The target is a fibronectin type-III domain-containing protein from Flavobacteriaceae, and the sequence may represent just one domain of it. Its site lay mostly along β-strands and adjoining loops, mixing charged side chains with threonines and hydrophobic patches. The binder was an antibody Fv. All structures and shifts in binding described here came from computation, with nothing measured.

Target: MKRWILCLSLLCFSCDDITEVEDISEETLVVLAPVNDAVVITNNLTFTWEGVEAAETYHLQIATPNFASAVQIVKDTTLNTTSFATTLNNNSYQWRVRAEKSGYHTTYTTQNFRVEE

Starting Fv: VH: DVQLQESGPSLVKPSQTLSLTCSVTGDSVGRDRWSWIRKFPGNRLEYMGYVNDEGLAFYNPSLKSRISITRDTSKNQYYLDLNSVTTEDTATYYCANLIRGYWGQGTLVTVSA VL: DIVLTQSPATLSVTPGNSVSLSCRASQSDGGDVHWYQQKSHESPRLLIKYNSQLNSGIPSRFRGRGRGTRFRLSINSVETEDFGMYFCQQDDNALYTFGGGTKLEIK

Predicted starting complex, target first:
């Protein structure tokens, strides 16, 4: 989005404002833990990921057993940090997180994991 | 400049379906998360649910058997359907993008015989 | 199943004085708290996000603090335009939860 404004600016001598919000949709969010197919041996979990430079917030969800056939959405939260701590019962889960800025967002990065305390 | 505007009936009879439309300008309902919230008499707010960029909806569990939130990206609108209403569903209904702080002006819906 | 308890239910204040509004979560893992103001016949207005981050365009007399289960909104030198309802809001298990509100009224 931001890259294509240059073409319009060259054709329109009086274009005033290209200070629109960064479109982060092509950025990739990298998760750190739990990694895909992890087996976590404690009920106290910390979810961590690498920050996306331009991000304002992150949206994190946890489903059991997964989002496609979710019996339950266990967590649905928006954060301005790159970690989230919570307590989960023993079960199979899927978690996903994305970066967000002013209506633009990355795709979700999704992992399966299991809790066996 | 994002604007949201609710539209729909102001009076609905018990047992009917309450149907509202939110028209969005200045942004796309195909991105982000778009919510419905209601305020009861007595100033209590209740979050009802949202529809996201995937077309998936997420609902308050207390409403899940009666609520549907959908969108039409070609019209840039999203919708609330609340089935089997009672007088307890009388409230001011807002559409909103909660995290970004955009709210419609609200529409009062009265459920009465 | 997180409950947000706001206190007091009503707070009467003379303009120029400062106030502090309380929001308490029933559990500590419900996330950050956001604060809204709602005046009569208006839509809610986001004041504070993520416990303490002032929203764009909000006067600096508003300040949020807290973490865990205890959160506060302070208004330094209350102005006549500040009277109305104040709500705290928190993400929780599945969806956002609002507190019951504090009415700020002229003494």

Numbering runs sequentially along each chain rather than by an antibody scheme. Binder residues are marked VH or VL, and unmarked residues belong to the target.

The first step combined VH D32N, VH R33Y and VL Y96L. VH Asp32 had rested on Gly103 near Glu100, and VL Tyr96 had grazed Thr78. VH Arg33 had lain against His59, close to Arg98, hydrogen bonding to Thr78 and forming a salt bridge with Glu100. Predicted affinity fell sharply. The Fv could not be placed reliably, perhaps for want of the arginine, though the changes could not be separated.

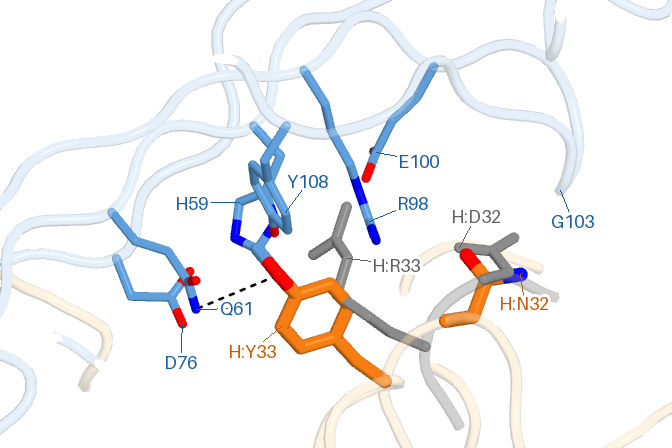
VH R33Y and D32N near His59, Arg98, Glu100 and Gly103, with old side chains gray, new ones orange and target residues blue. Each close-up shows one of several predicted models, with close polar atoms joined by dashes; some don't hold up in repeat predictions, and the text doesn't count them.

Step two, again from the starting design, was VL G30D, at a CDR-L1 glycine with no lasting contact. Predicted affinity hardly moved. The aspartate only brushed Phe84 and Thr86, apparently too lightly to matter, and was not kept.

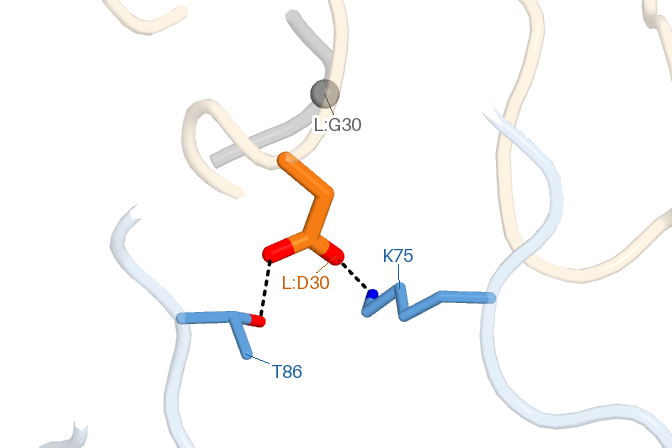
VL G30D with Lys75 and Thr86.

Next came VH E54Y, VH F58N and VL A94I. In CDR-H2, VH Glu54 had paired with Arg96 and touched Tyr108, while VH Phe58 had covered Gln61 and Ile73. VL Ala94 had skimmed Ile73, Val74 and Asp76. The variant ranked far worse. The pose shifted, with the tyrosine against Phe67 and Arg96, the isoleucine along Ile73 to Lys75, and the asparagine out of contact. These gains probably could not replace a salt bridge and an aromatic contact.

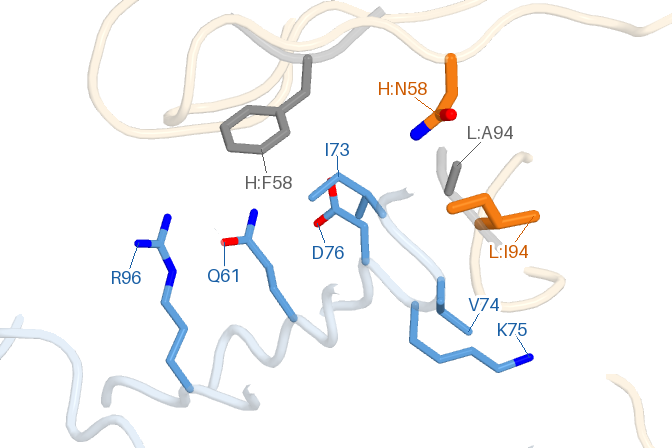
VL A94I and VH F58N with Gln61, Ile73 to Asp76, and Arg96.

VH R33S then changed only the arginine that reached His59, Thr78 and Glu100. Predicted affinity decreased steeply, and no dependable complex emerged. Serine is short and uncharged, so the interface likely relied on the arginine's reach and its pairing with Glu100.

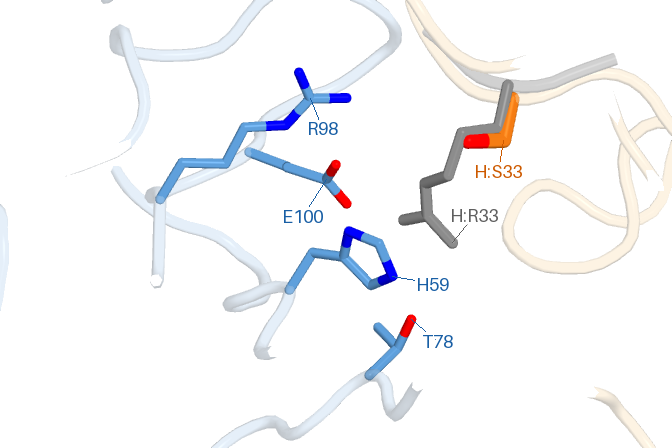
VH R33S laid onto the earlier pose, with His59, Thr78, Arg98 and Glu100.

Step five joined VL G30D to VL D32A and Q53I. The glycine had been free of the target, and VL Asp32 and VL Gln53 had only grazed Asn80. Predicted affinity rose, and this became the working design. VL Asp30 now settled against Phe84 and Ala85, hydrogen bonding to the Ala85 backbone, and VL Asp29 also reached Phe84. The alanine made no steady contact, and the isoleucine stayed marginal. Since G30D alone had done little, its companions may have helped CDR-L1 seat on this strand.

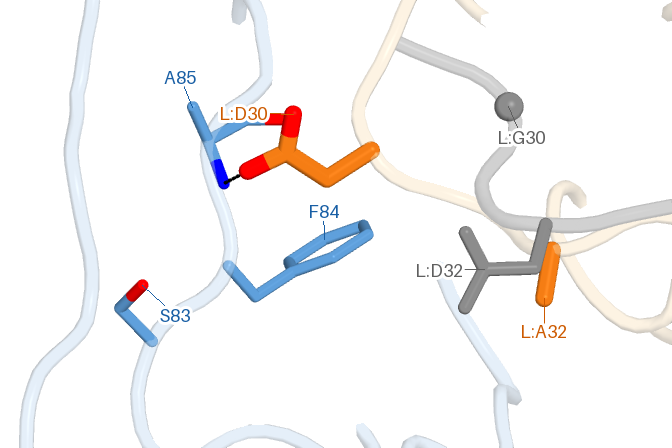
VL G30D and D32A with Ser83, Phe84 and Ala85, the old binder laid onto the new pose.

The sixth step brought VH D32N, VH F58Y and VL Y50D. VH Asp32 had touched Gly103, VH Phe58 had met Gln61 and Ile73, and VL Tyr50 had spread across Thr57, Thr78, Leu79 and Asn80. A large fall in predicted affinity followed. VH Tyr58 kept Ile73 and hydrogen bonded to Arg96, but VH Asn32 scarcely reached Gly103 and VL Asp50 retained only a trace of Asn80. Losing the broad VL tyrosine surface was a plausible cause, though not isolated.

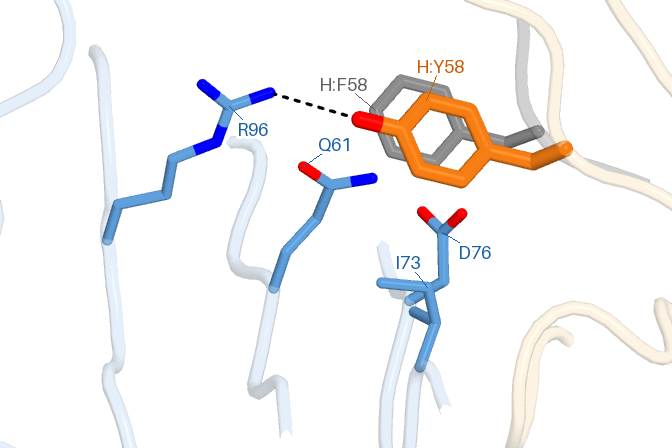
VH F58Y with Gln61, Ile73, Asp76 and Arg96.

VL I53L exchanged a CDR-L2 side chain that just reached Asn80. The design ranked about the same, and isoleucine stayed. Leucine made the same faint contact, suggesting that the exact shape mattered little at this rim.

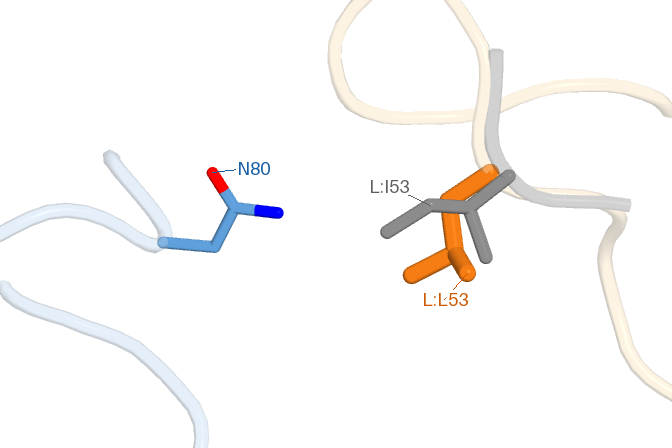
VL I53L beside Asn80.

Step eight paired VH R33H, at Glu100's partner, with VL D30M, at the residue holding Phe84 and Ala85. Predicted affinity fell a long way. Histidine still met His59 and hydrogen bonded to Arg98, but lost Thr78 and Glu100, while methionine left the surface. Polar anchors had gone from both chains, and either loss could have contributed.

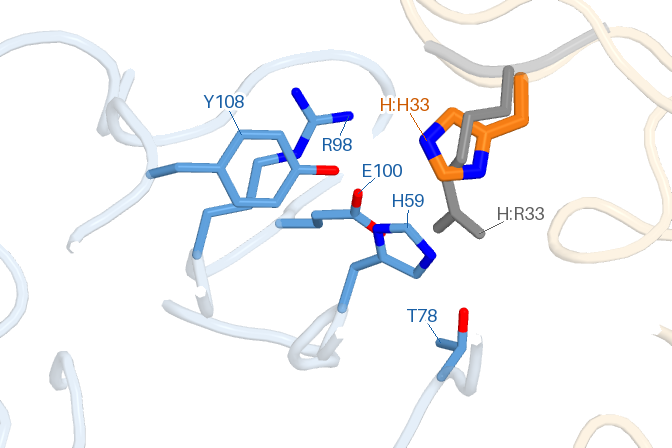
VH R33H with His59, Thr78, Arg98, Glu100 and Tyr108.

VH R33F, VH L56Q and VL N93D followed. The arginine had bridged to Glu100, VH Leu56 had no regular partner, and VL Asn93 had lightly touched Val74 and Lys75. This combination ranked much worse. Its binding mode was too uncertain to read, but phenylalanine could offer neither the arginine's charge nor its hydrogen bond.

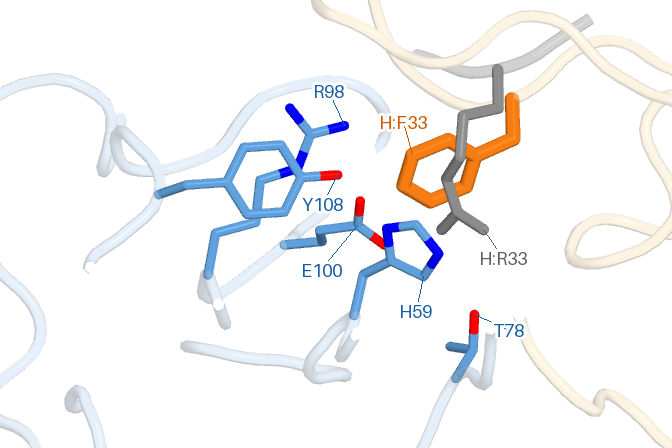
VH R33F laid onto the earlier pose, with His59, Thr78, Arg98, Glu100 and Tyr108.

Step ten made VL D30N, N51S and L95P. Of the old residues, only VL Asp30 had engaged the target, at Phe84 and Ala85. Predicted affinity was essentially unchanged, and the changes were set aside. Asparagine lay against Leu79 and Phe84 without the Ala85 bonds, and serine and proline remained out of contact. New CDR-L3 hydrogen bonds to Thr77 and Thr78 may have compensated.

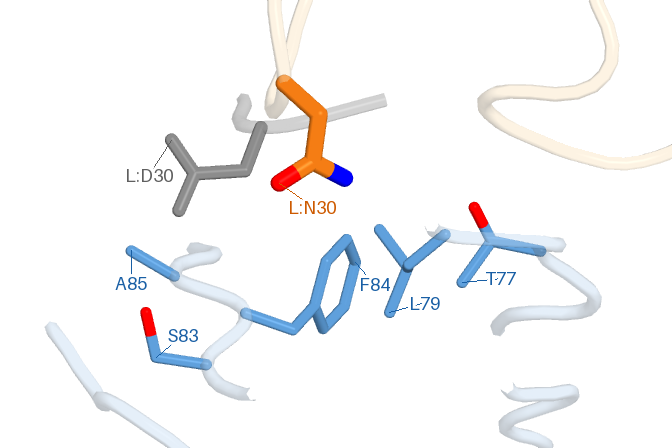
VL D30N with Thr77, Leu79, Ser83, Phe84 and Ala85.

Then VH R33S was combined with VH F58L and R100K. Besides the Glu100 partner, this replaced the ring on Gln61 and Ile73 and a CDR-H3 arginine resting on Ser102. Predicted affinity decreased greatly, with no trustworthy placement of the Fv. R33S had done as much alone, so little could be inferred about the other two.

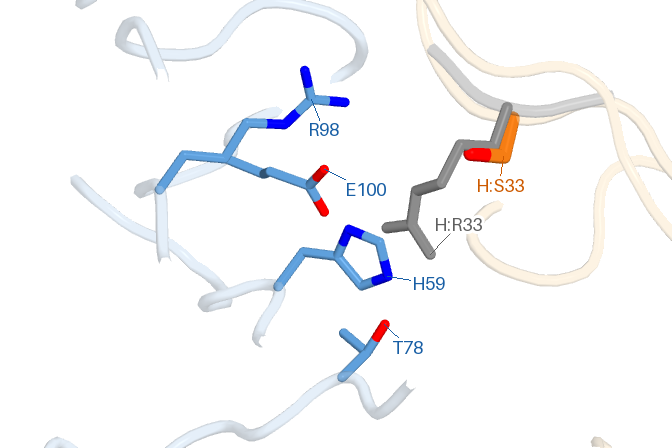
VH R33S laid onto the earlier pose, with His59, Thr78, Arg98 and Glu100.

Step twelve made VL D92G and L95Q in CDR-L3. VL Asp92 had formed a salt bridge with Lys75 and a main-chain hydrogen bond with Asp76, whereas VL Leu95 had no steady contact. Predicted affinity increased, and both entered the working design. Glycine kept the main-chain bond and gave up the salt bridge, glutamine stayed clear, and VL Asp91 leaned on Thr77. The contacts did not readily explain the gain.

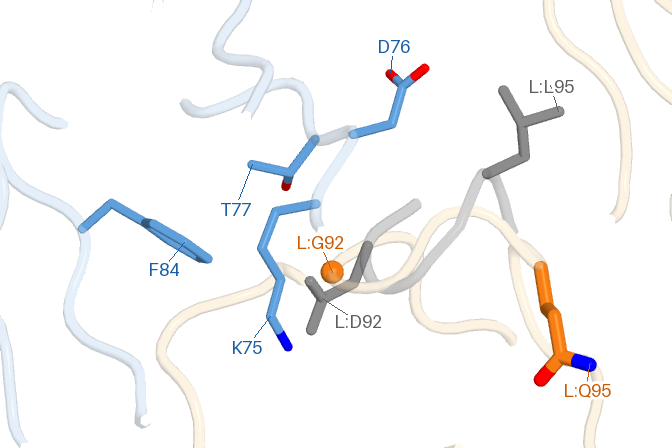
VL D92G and L95Q with Lys75, Asp76, Thr77 and Phe84.

VL D30V and G92T next altered two residues bonded to target backbone, at Ala85 and Asp76 respectively. The result ranked worse. Valine lost contact, and threonine merely brushed Thr77 and Phe84, without the Asp76 bond. Losing hydrogen bonds to both strands probably accounted for the decline.

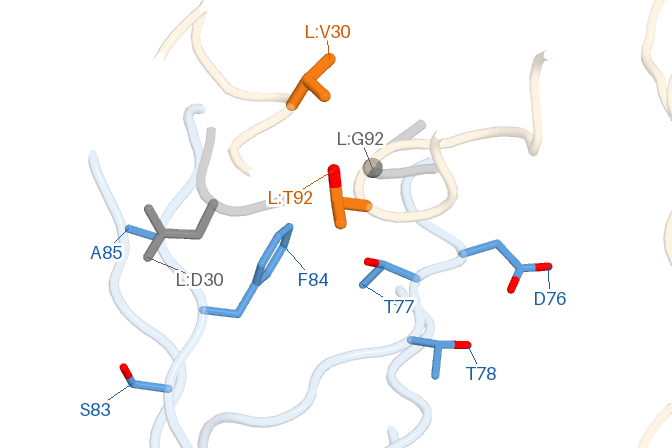
VL G92T and D30V with Asp76 to Thr78 and Ser83 to Ala85.

VL G92I changed only the glycine bonded to Asp76. Predicted affinity held level, so glycine remained. Isoleucine preserved that bond and added contact with Lys75 and Phe84. The position evidently had room for a branched side chain, so the backbone bond may have mattered more than size.

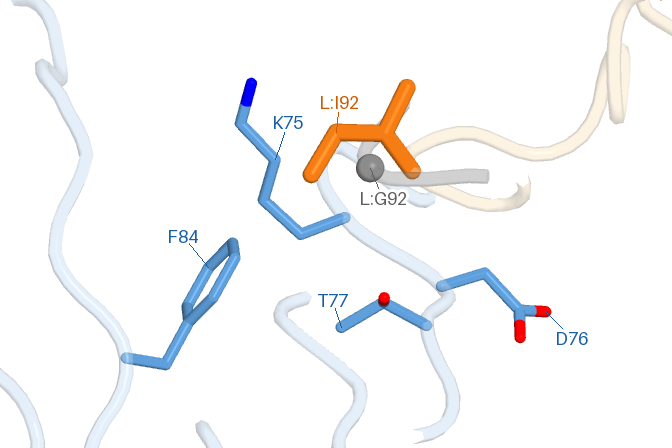
VL G92I with Lys75, Asp76, Thr77 and Phe84.

In step fifteen, VH D53Y replaced an aspartate that paired with Arg98 and hydrogen bonded to His105. Predicted affinity fell markedly. Tyrosine lay against both residues but made neither polar interaction, and VH Glu54 lost Tyr108. This basic patch appeared to need a compact carboxylate more than added surface.

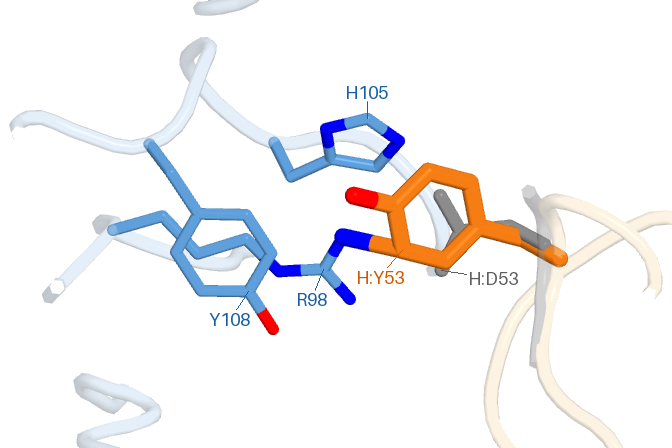
VH D53Y with Arg98, His105 and Tyr108.

VH R31H and F58V were tried together. VH Arg31 had by now only a glancing contact with Gly103, while VH Phe58 still covered Gln61 and Ile73. The pair ranked worse. Histidine made no stable contact, valine reached only Ile73, and CDR-L1 loosened at Ala85 and Thr86. Valine may have been too small to span the patch, though it was not tested alone.

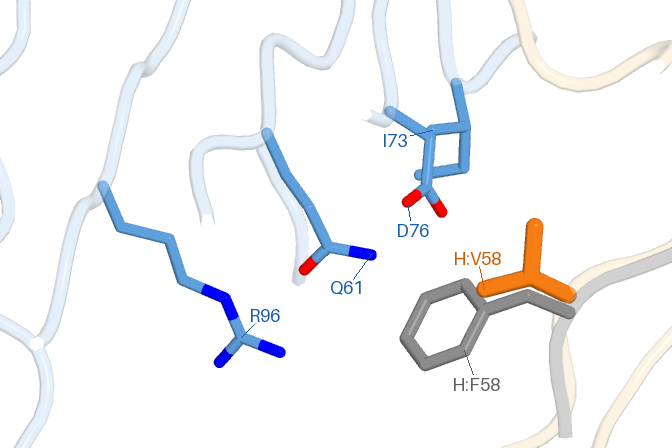
VH F58V with Gln61, Ile73, Asp76 and Arg96.

VL A94I was then made by itself, at an alanine resting on Ile73. Predicted affinity rose, and the change was kept. Isoleucine lay against Asp76, VL Asn93 gained a main-chain bond to that residue, and VL Asp91 regained a hydrogen bond to Thr77. The larger side chain may have steadied CDR-L3 along the strand, which suggests that the loss in step three came from the accompanying VH changes.

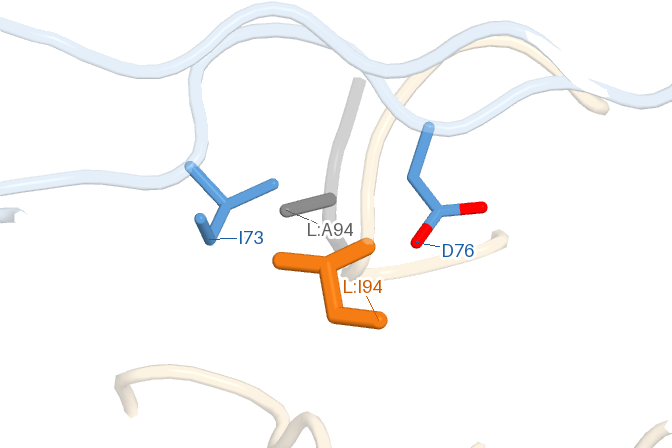
VL A94I with Ile73 and Asp76.

That design was the best overall, ranking far better than the start, with a confidently predicted interface. It carried VL G30D, D32A, Q53I, D92G, A94I and L95Q, with VH unchanged.

Final Fv: VH: DVQLQESGPSLVKPSQTLSLTCSVTGDSVGRDRWSWIRKFPGNRLEYMGYVNDEGLAFYNPSLKSRISITRDTSKNQYYLDLNSVTTEDTATYYCANLIRGYWGQGTLVTVSA VL: DIVLTQSPATLSVTPGNSVSLSCRASQSDDGAVHWYQQKSHESPRLLIKYNSILNSGIPSRFRGRGRGTRFRLSINSVETEDFGMYFCQQDGNIQYTFGGGTKLEIK

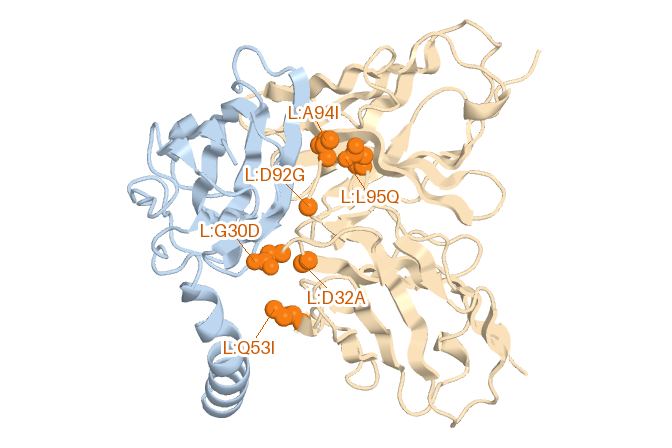
The final complex, with the target pale blue, the binder pale orange and side chains that differ from the start as orange spheres.

The predictions favored a VH that matched the target's charges, with VH Arg33 reaching Glu100 and Thr78 and VH Asp53 facing Arg98 and His105. Every variant lacking either ranked far worse. On weaker evidence, from combined changes, they favored VH Glu54 opposite Arg96, VH Phe58 over Gln61 and Ile73, and VL Tyr50 across Thr57 and Thr78 to Asn80.

Elsewhere in VL, they favored hydrogen bonding along the strands, with a small polar residue such as VL Asp30 beside Phe84 and Ala85, the CDR-L3 backbone against Asp76, and isoleucine at VL position 94. Glycine or isoleucine served at VL position 92. The changes to avoid were trading the charged VH anchors for aromatic or short neutral residues and, more tentatively, shrinking the contacting rings or putting a hydrophobic side chain at VL position 30.